# Mutating a nanobody against an ASCH domain-containing protein

The surface covered by this nanobody combined a loop bearing an isoleucine, several aromatic side chains, and helices rich in glutamate. It belonged to an ASCH domain-containing protein from Bacillota. All structures and effects on binding described here came from a prediction model, not from laboratory measurement.

Target sequence: MKKTEHNSVGIMWKNYLETIGESISNTKKEYVSWHFEITEGAANKLAKLVLEGKKKATASSLWVYEYEGEPIPNEGDYSIITDWDGVAVCIIQTKRVEIIPFNLITGEHARKEGEGDLSLEYWRKVHEEFFTEECNTIDKEFTEGMPVIFEEFEVVYI

Starting nanobody sequence: EVQLVESGGGLVQPGGSLTLSCAASGSPIVGRAMAWYRQAPGKKRELVAGILRFGILEYADSVKGRFTISRDNAKNSVYLQMNSLRAEDTAVYYCAVGSRVGGGLIHWGQGTLVTVSS

Predicted starting complex, target first:
């Protein structure tokens, strides 16, 4: 089922641009809008973690980006996070993108991602399982040295 | 772009069982969140079961203990085993697959009809 963008998204974008002295008609800035996950509970929970500053990052496999032909995230990219119904919650901006070997992810990185119990042990367990399945699909093998894209972001408008 | 085709729907008596299948093509489904939703006439589409990122399972309260979602990555497919079916389970069932990376669309199948009737 396709969804049209909820009116609140465009309104939030316009209002944000006004706070920085821009308008829809003259801005060169672009955004994408989206919600987390595939269920209402998870989408709303993760959006709340971002809004509250508890989730400030996300981690992905560089190999998956290369396999899919997707560009990696860029510093300065804007996203409007919505709840499950598509209602705008906040605007985030990507502040830092690092390519880090899996085994060099630190407890600080795990805390910034803001999921589970925030520990590095939990982070490593869930990501190793996740990346192993992905790697097998794209004819790669999980290794401790595999390249992780670590994207940090900030809430810039509520 | 991933395409989803559901199958396995049909007419079944209360207390019966069905297995729904969702075959994905165009892209692997591994690493994506996946779910079954259903929509009865006059009602909103509602979650039945999901496999969230990192393998977390979520079930609607109304189906817990009766339905099981599963994934077969080798067959690029998702299944819904439905046991102890009830009249209120009558609906069109849709397979859904999320984006692999942040920011994306949910891809929906065309649906398969399940009718539970005596």
């Amino acid at each position: 089922m396709k969804k049209t963008e909820h009116n609140s998204v465009g309104i939030m974008w316009k209002n944000y641009l006004e706070t920085i002295g821009e308008s829809i008609s003259n801005t060169k800035k672009e955004y994408v809008s989206w919600h987390f996950e595939i269920t209402e509970g998870a989408a709303n929970k993760l959006a709340k973690l971002v809004l509250e500053g508890k989730k400030k990052a996300t981690a992905s496999s560089l190999w998956v980006y290369e396999y899919e032909g997707e560009p990696i995230p860029n510093e300065g990219d804007y996203s409007i996070i919505t709840d499950w119904d598509g209602v705008a919650v906040c605007i985030i901006q990507t502040k830092r993108v690092e390519i880090i070997p899996f085994n060099l992810i630190t407890g600080e990185h795990a805390r910034k991602e803001g999921e589970g119990d925030l520990s590095l042990e939990y982070w490593r367990k869930v990501h190793e399982e996740f990346f192993t399945e992905e790697c097998n699909t794209i004819d790669k093998e999980f290794t401790e040295g595999m390249p992780v894209i670590f994207e940090e972001f900030e809430v810039v408008y509520i | 772009e991933v395409q989803l085709v559901e199958s396995g729907g049909g007419l079944v008596q209360p207390g019966g069982s069905l297995t729904l299948s969702c075959a994905a093509s165009g892209s692997p489904i591994v690493g994506r969140a996946m779910a079954w939703y259903r929509q009865a006439p006059g009602k909103k589409r509602e979650l039945v079961a999901g496999i969230l990122r990192f393998g977390i399972l979520e079930y609607a309260d109304s189906v817990k203990g009766r339905f099981t979602i599963s994934r077969d990555n080798a067959k690029n497919s998702v299944y819904l085993q439905m046991n102890s079916l009830r009249a209120e389970d009558t609906a069109v069932y849709y397979c859904a697959v999320g984006s692999r990376v942040g920011g994306g669309l949910i891809h929906w199948g065309q649906g398969t009809l399940v009718t539970v009737s005596s």

Residues are numbered sequentially along each chain, not by an antibody scheme. At the start, all three of the binder's variable loops (CDR1, CDR2 and CDR3) touched the target, as did part of its framework. Each step made one mutation in the best design so far and was judged against that design.

## Step 1: E58N

With E58N installed, the nanobody was predicted to be an inferior binder. Framework residue E58 had both hydrogen-bonded to target T39 and packed against it. Asparagine kept the hydrogen bond but lost the packing, perhaps because it is one carbon shorter. E58 stayed.

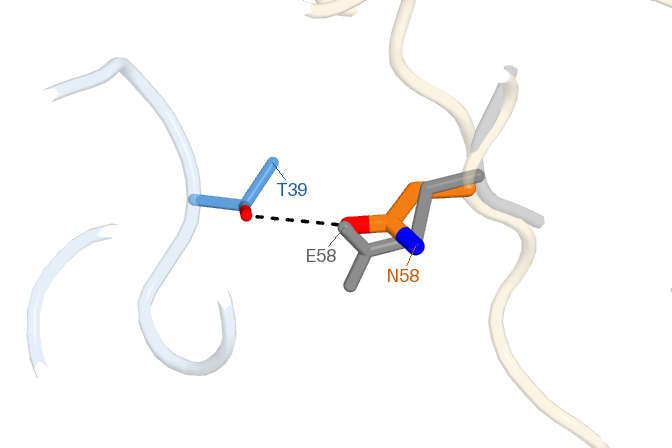
E58N beside target T39, with the old side chain in gray, the new one in orange and the target in blue. In every panel, a dashed line is a polar contact in that particular model; the discussion ignores those that don't recur across predictions.

## Step 2: R100W

The R100W change was predicted to hurt binding. In CDR3, R100 had rested against target V64 and E68, forming a salt bridge with the latter. Tryptophan touched both and also reached target Y67, T137 and I138, but the wider contact apparently did not repay the lost charge pair. Arginine was retained.

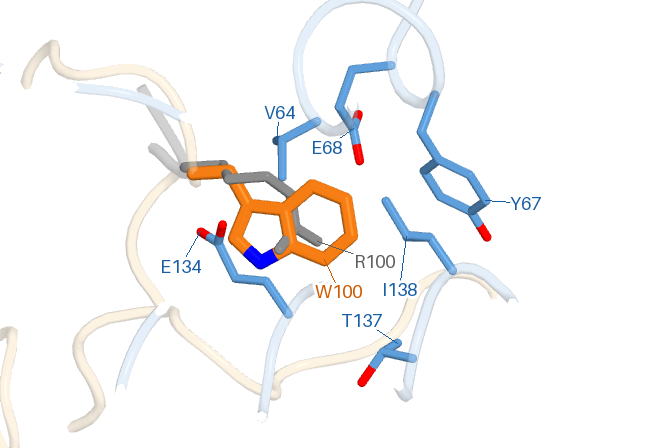
R100W with target V64, Y67, E68, E134, T137 and I138.

## Step 3: A96E

In the A96E variant, the binder's modelled hold on the target was weaker. A96 in CDR3 had packed against target I38, which glutamate hardly touched, and binder I106 lost its contacts with target H35 and W84. A charged group was probably a poor neighbour for the nonpolar isoleucine. The mutation was dropped.

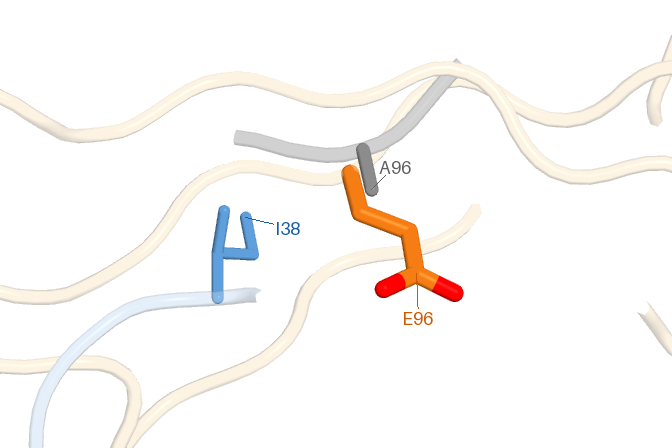
A96E next to target I38.

## Step 4: L52T

When L52T was evaluated, the binder was predicted to bind far more weakly than the best design so far. L52 in CDR2 had lain against target E37 and T39, whereas threonine only grazed E37. Next door, binder R53 lost its hydrogen bonds to target E37 and A59, suggesting that leucine also helped seat the loop. L52 was kept.

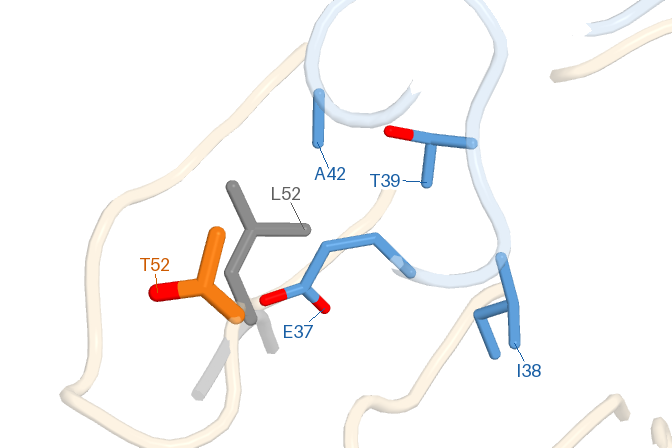
L52T with target E37, I38, T39 and A42.

## Step 5: I106W

With I106W in place, the model predicted a poorer binder. I106 in CDR3 had touched target H35, I38 and W84, and tryptophan kept only the first two. Its broad, flat ring may have fitted less well than the compact isoleucine, which stayed.

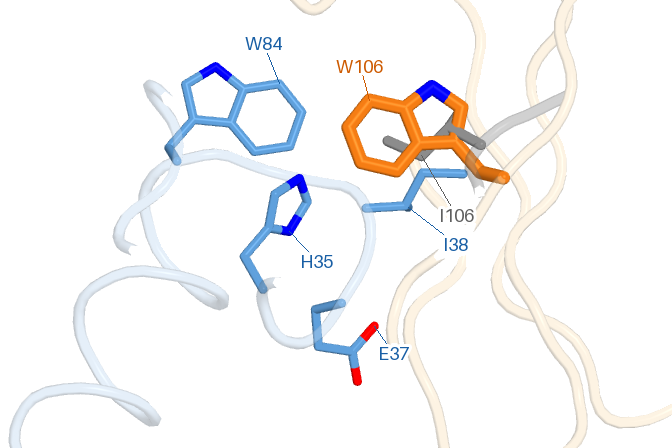
I106W among target H35, E37, I38 and W84.

## Step 6: A33Y

The A33Y change hurt predicted binding severely. A33 in CDR1 had packed against target I38. The tyrosine variant could not be placed reliably on the target, so it offered no contacts to interpret, although lack of room for the ring was a plausible cause. It was discarded.

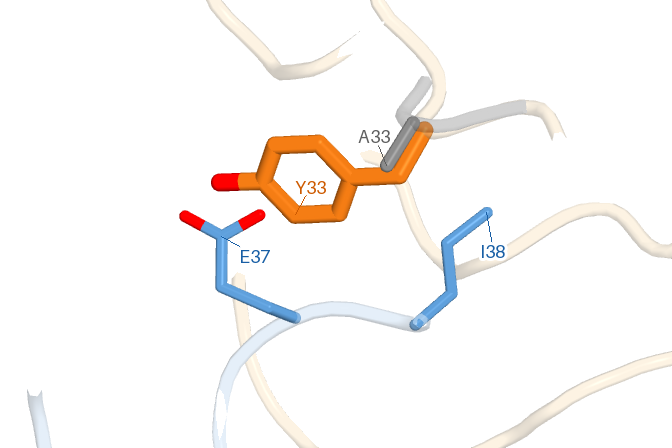
A33Y with target E37 and I38.

## Step 7: P28K

In the P28K variant, the computed hold on the target was stronger. P28 in CDR1 had touched target Y67 and T137, while lysine touched only Y67, so the contacts did not explain the gain. A positive charge may have suited this acidic surface, though no salt bridge appeared. P28K was carried forward.

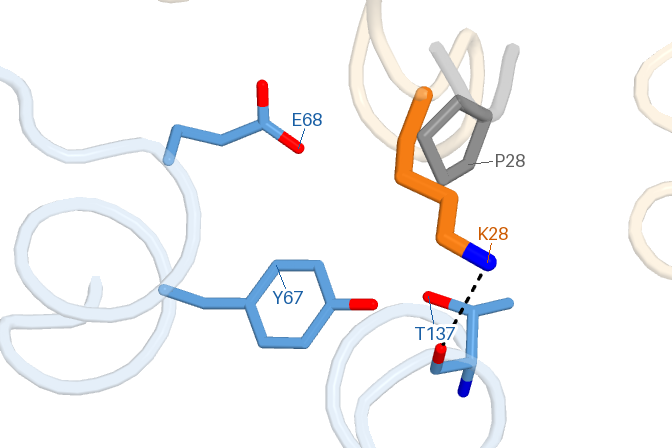
P28K near target Y67, E68 and T137.

## Step 8: A33P

On evaluation, A33P was predicted to bind more strongly than the best design so far. Proline kept alanine's contact with target I38 and added one with E37, while binder K28 picked up target T137. The small ring may have filled spare room and stiffened CDR1 without tyrosine's bulk. The best design so far now carried P28K and A33P.

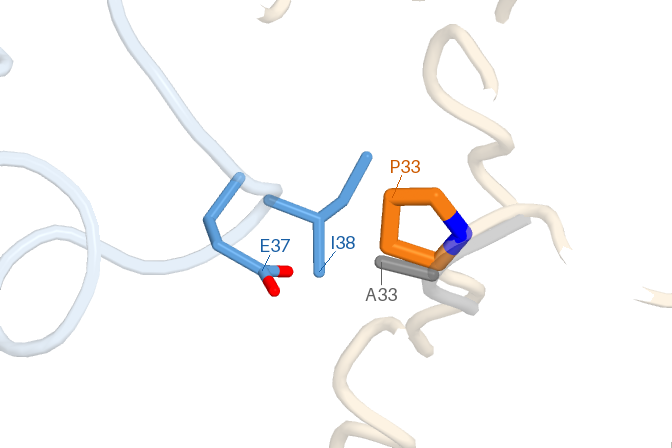
A33P beside target E37 and I38.

## Step 9: V30G

With V30G installed, the binder was expected to be inferior. V30 in CDR1 had sat against target E133, E134 and T137 on a helix, and glycine, lacking a side chain, scarcely reached them. Binder K28 also lost its contacts with target Y67 and E68, so valine may have steadied this stretch of the loop. It was retained.

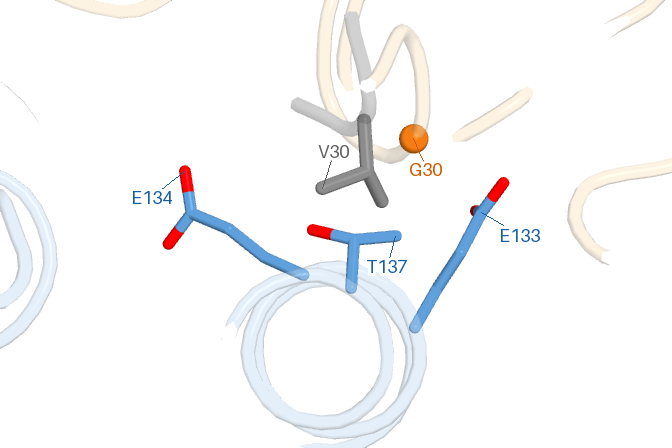
V30G with target E133, E134 and T137.

## Step 10: R53F

The R53F change was computed to hurt binding. R53 in CDR2 had packed against target F130 and made hydrogen bonds from its backbone to target E37 and from its side chain to the backbone of target A59. Phenylalanine kept the E37 bond and packed against E37 and F130, but its ring could not supply the bond to A59. That loss probably mattered, as may the loss of the salt bridge between binder R71 and target E133. R53 stayed.

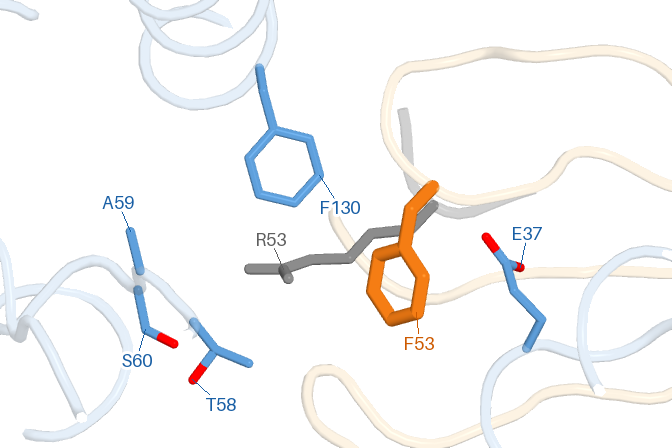
R53F with target E37, T58, A59, S60 and F130.

## Step 11: V97L

In the V97L variant, the predicted hold was essentially unchanged. Valine and leucine at this CDR3 position both merely brushed target I38, and a new salt bridge from binder R100 to target E68 brought no evident benefit. The mutation was not adopted.

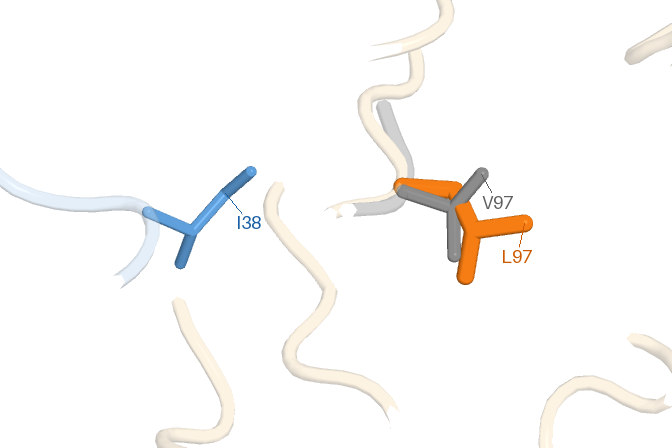
V97L and target I38.

## Step 12: P33L

Once evaluated, P33L was expected to bind far more weakly than the best design so far. Leucine still touched target E37 and I38, as proline had, but other contacts shifted. Binder K28 lost target E68, and binder R53 left target F130 for salt bridges with E113 and E115, close to the like-charged K55. Together with A33Y, this suggested a size limit at position 33, where proline remained.

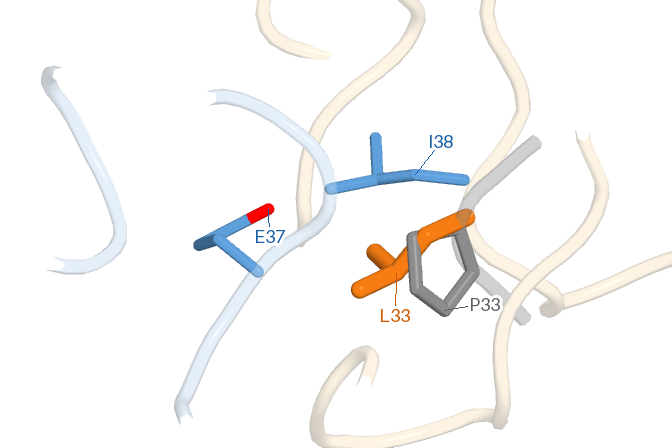
P33L beside target E37 and I38.

## Step 13: G102A

With G102A installed, the model predicted a roughly equivalent binder. G102 in CDR3 had only skimmed target W34 and H35, and alanine's methyl group packed against W34. Elsewhere in the loop, R100 and V101 gained contact with target E70, while V101 lost target T58 and I106 lost target H35. Gains and losses may have cancelled, and glycine was kept.

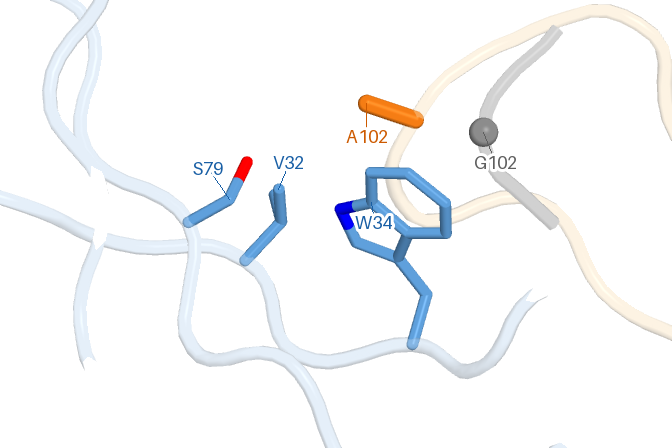
G102A with target V32, W34 and S79, the old binder laid onto the new pose.

## Step 14: G31E

The G31E change was predicted to hurt binding badly. G31 in CDR1 had made little contact with target F130 and E134, and glutamate packed against both. This put a negative charge beside an acidic helix, and the salt bridges from binder R71 to target E133 and binder R100 to target E70 disappeared. Repulsion, crowding or the loss of glycine's flexibility could each have contributed. G31 stayed.

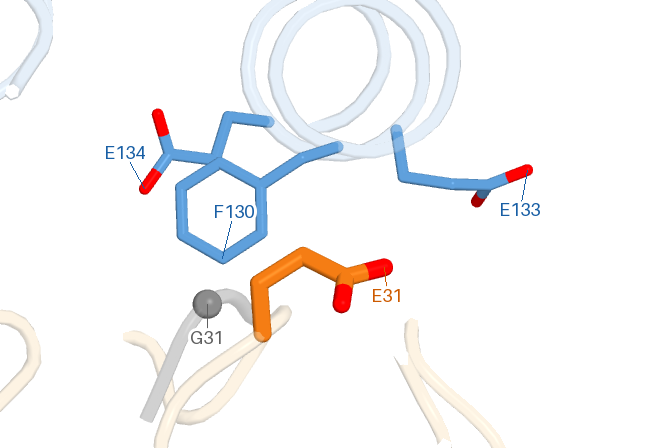
G31E with target F130, E133 and E134.

## Step 15: R100L

In the R100L variant, the modelled hold was weaker. In the best design so far, R100 packed against target V64 and E68 and formed salt bridges with E70 and E134. Leucine touched V64, E68 and E70 but could pair with no charge. As with tryptophan, packing seemed an inadequate substitute, and the mutation was dropped.

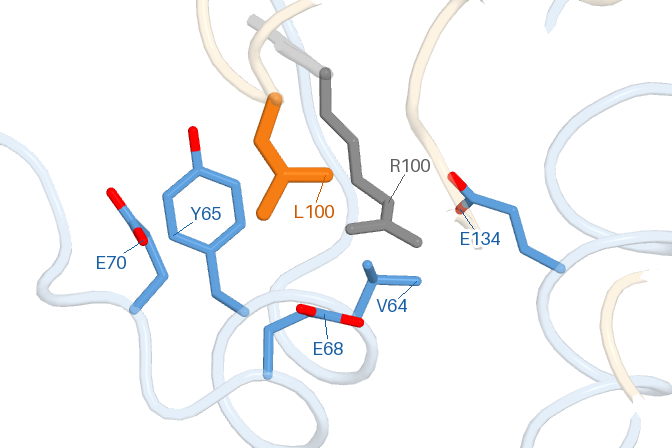
R100L among target V64, Y65, E68, E70 and E134.

## Step 16: R100H

Evaluation of R100H predicted far weaker binding than for the best design so far. Histidine kept the contacts with target V64 and E68 but made neither salt bridge, and binder V101 lost target T58. Being shorter and mostly uncharged, histidine probably could not stand in for arginine, though the contacts did not clearly explain why the penalty exceeded leucine's. R100 remained.

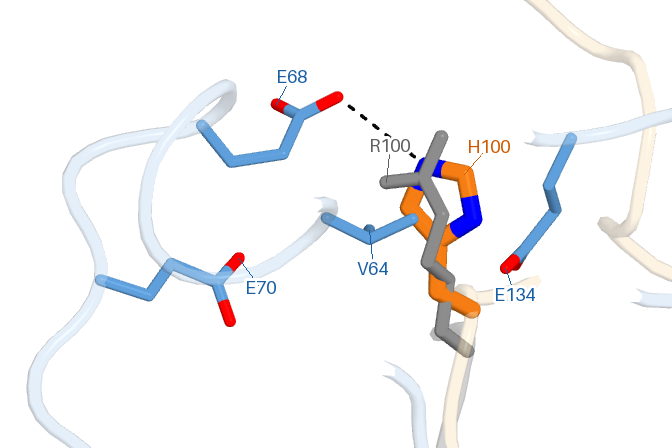
R100H with target V64, E68, E70 and E134.

## Step 17: F54D

With F54D installed, the binder was predicted to be far inferior. F54 in CDR2 had nestled against target V126, H127 and F130, while aspartate made only glancing contact with V126 and F130. Trading an aromatic ring for a small charged group probably left this largely nonpolar patch without a partner. F54 was kept.

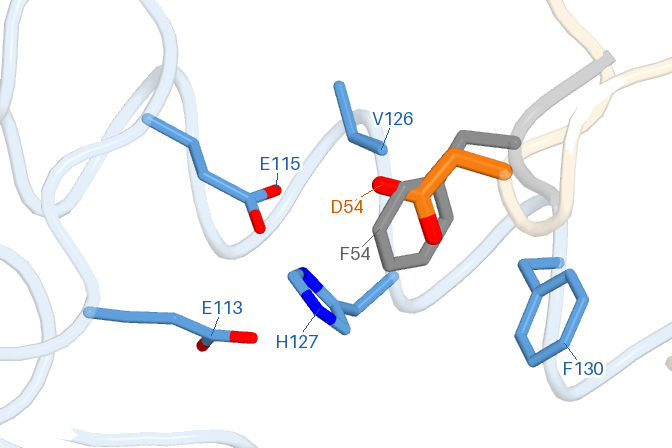
F54D with target E113, E115, V126, H127 and F130.

## The final design: P28K and A33P

The best design overall carried P28K and A33P, both in CDR1. It was predicted to bind far better than the starting nanobody, and its interface was modelled with confidence.

Final nanobody sequence: EVQLVESGGGLVQPGGSLTLSCAASGSKIVGRPMAWYRQAPGKKRELVAGILRFGILEYADSVKGRFTISRDNAKNSVYLQMNSLRAEDTAVYYCAVGSRVGGGLIHWGQGTLVTVSS

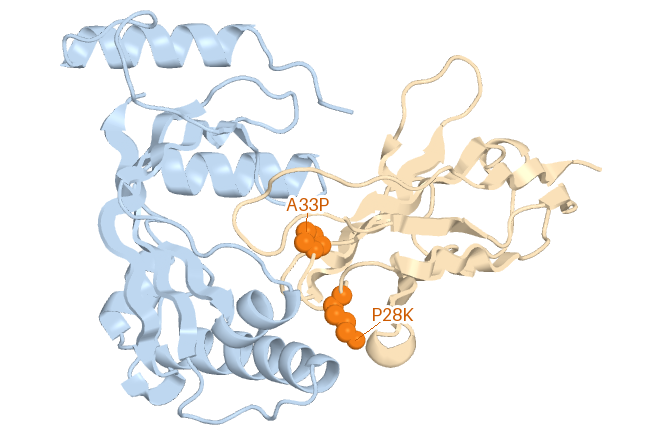
The final complex, with the target in pale blue, the binder in pale orange and the side chains from P28K and A33P as orange spheres.

## What this target wants from a binder

Around the target loop from E37 to T39, the predictions favored closely fitting nonpolar side chains at binder P33, L52, A96 and I106, with E58 hydrogen-bonding to target T39. They also favored an aromatic ring at binder position 54 for target V126, H127 and F130, and arginine at 53 to reach the backbone of target A59. Facing the acidic helices, they preferred positive charge at binder positions 28 and 100, valine at 30 and glycine at 31.

The predictions argued against bulky residues at binder positions 33 and 106, acidic ones at 31, 54 and 96, smaller ones at 30, 52 and 58, and giving up either R53 or R100 for extra packing. The modest enlargements at 97 and 102 made little predicted difference.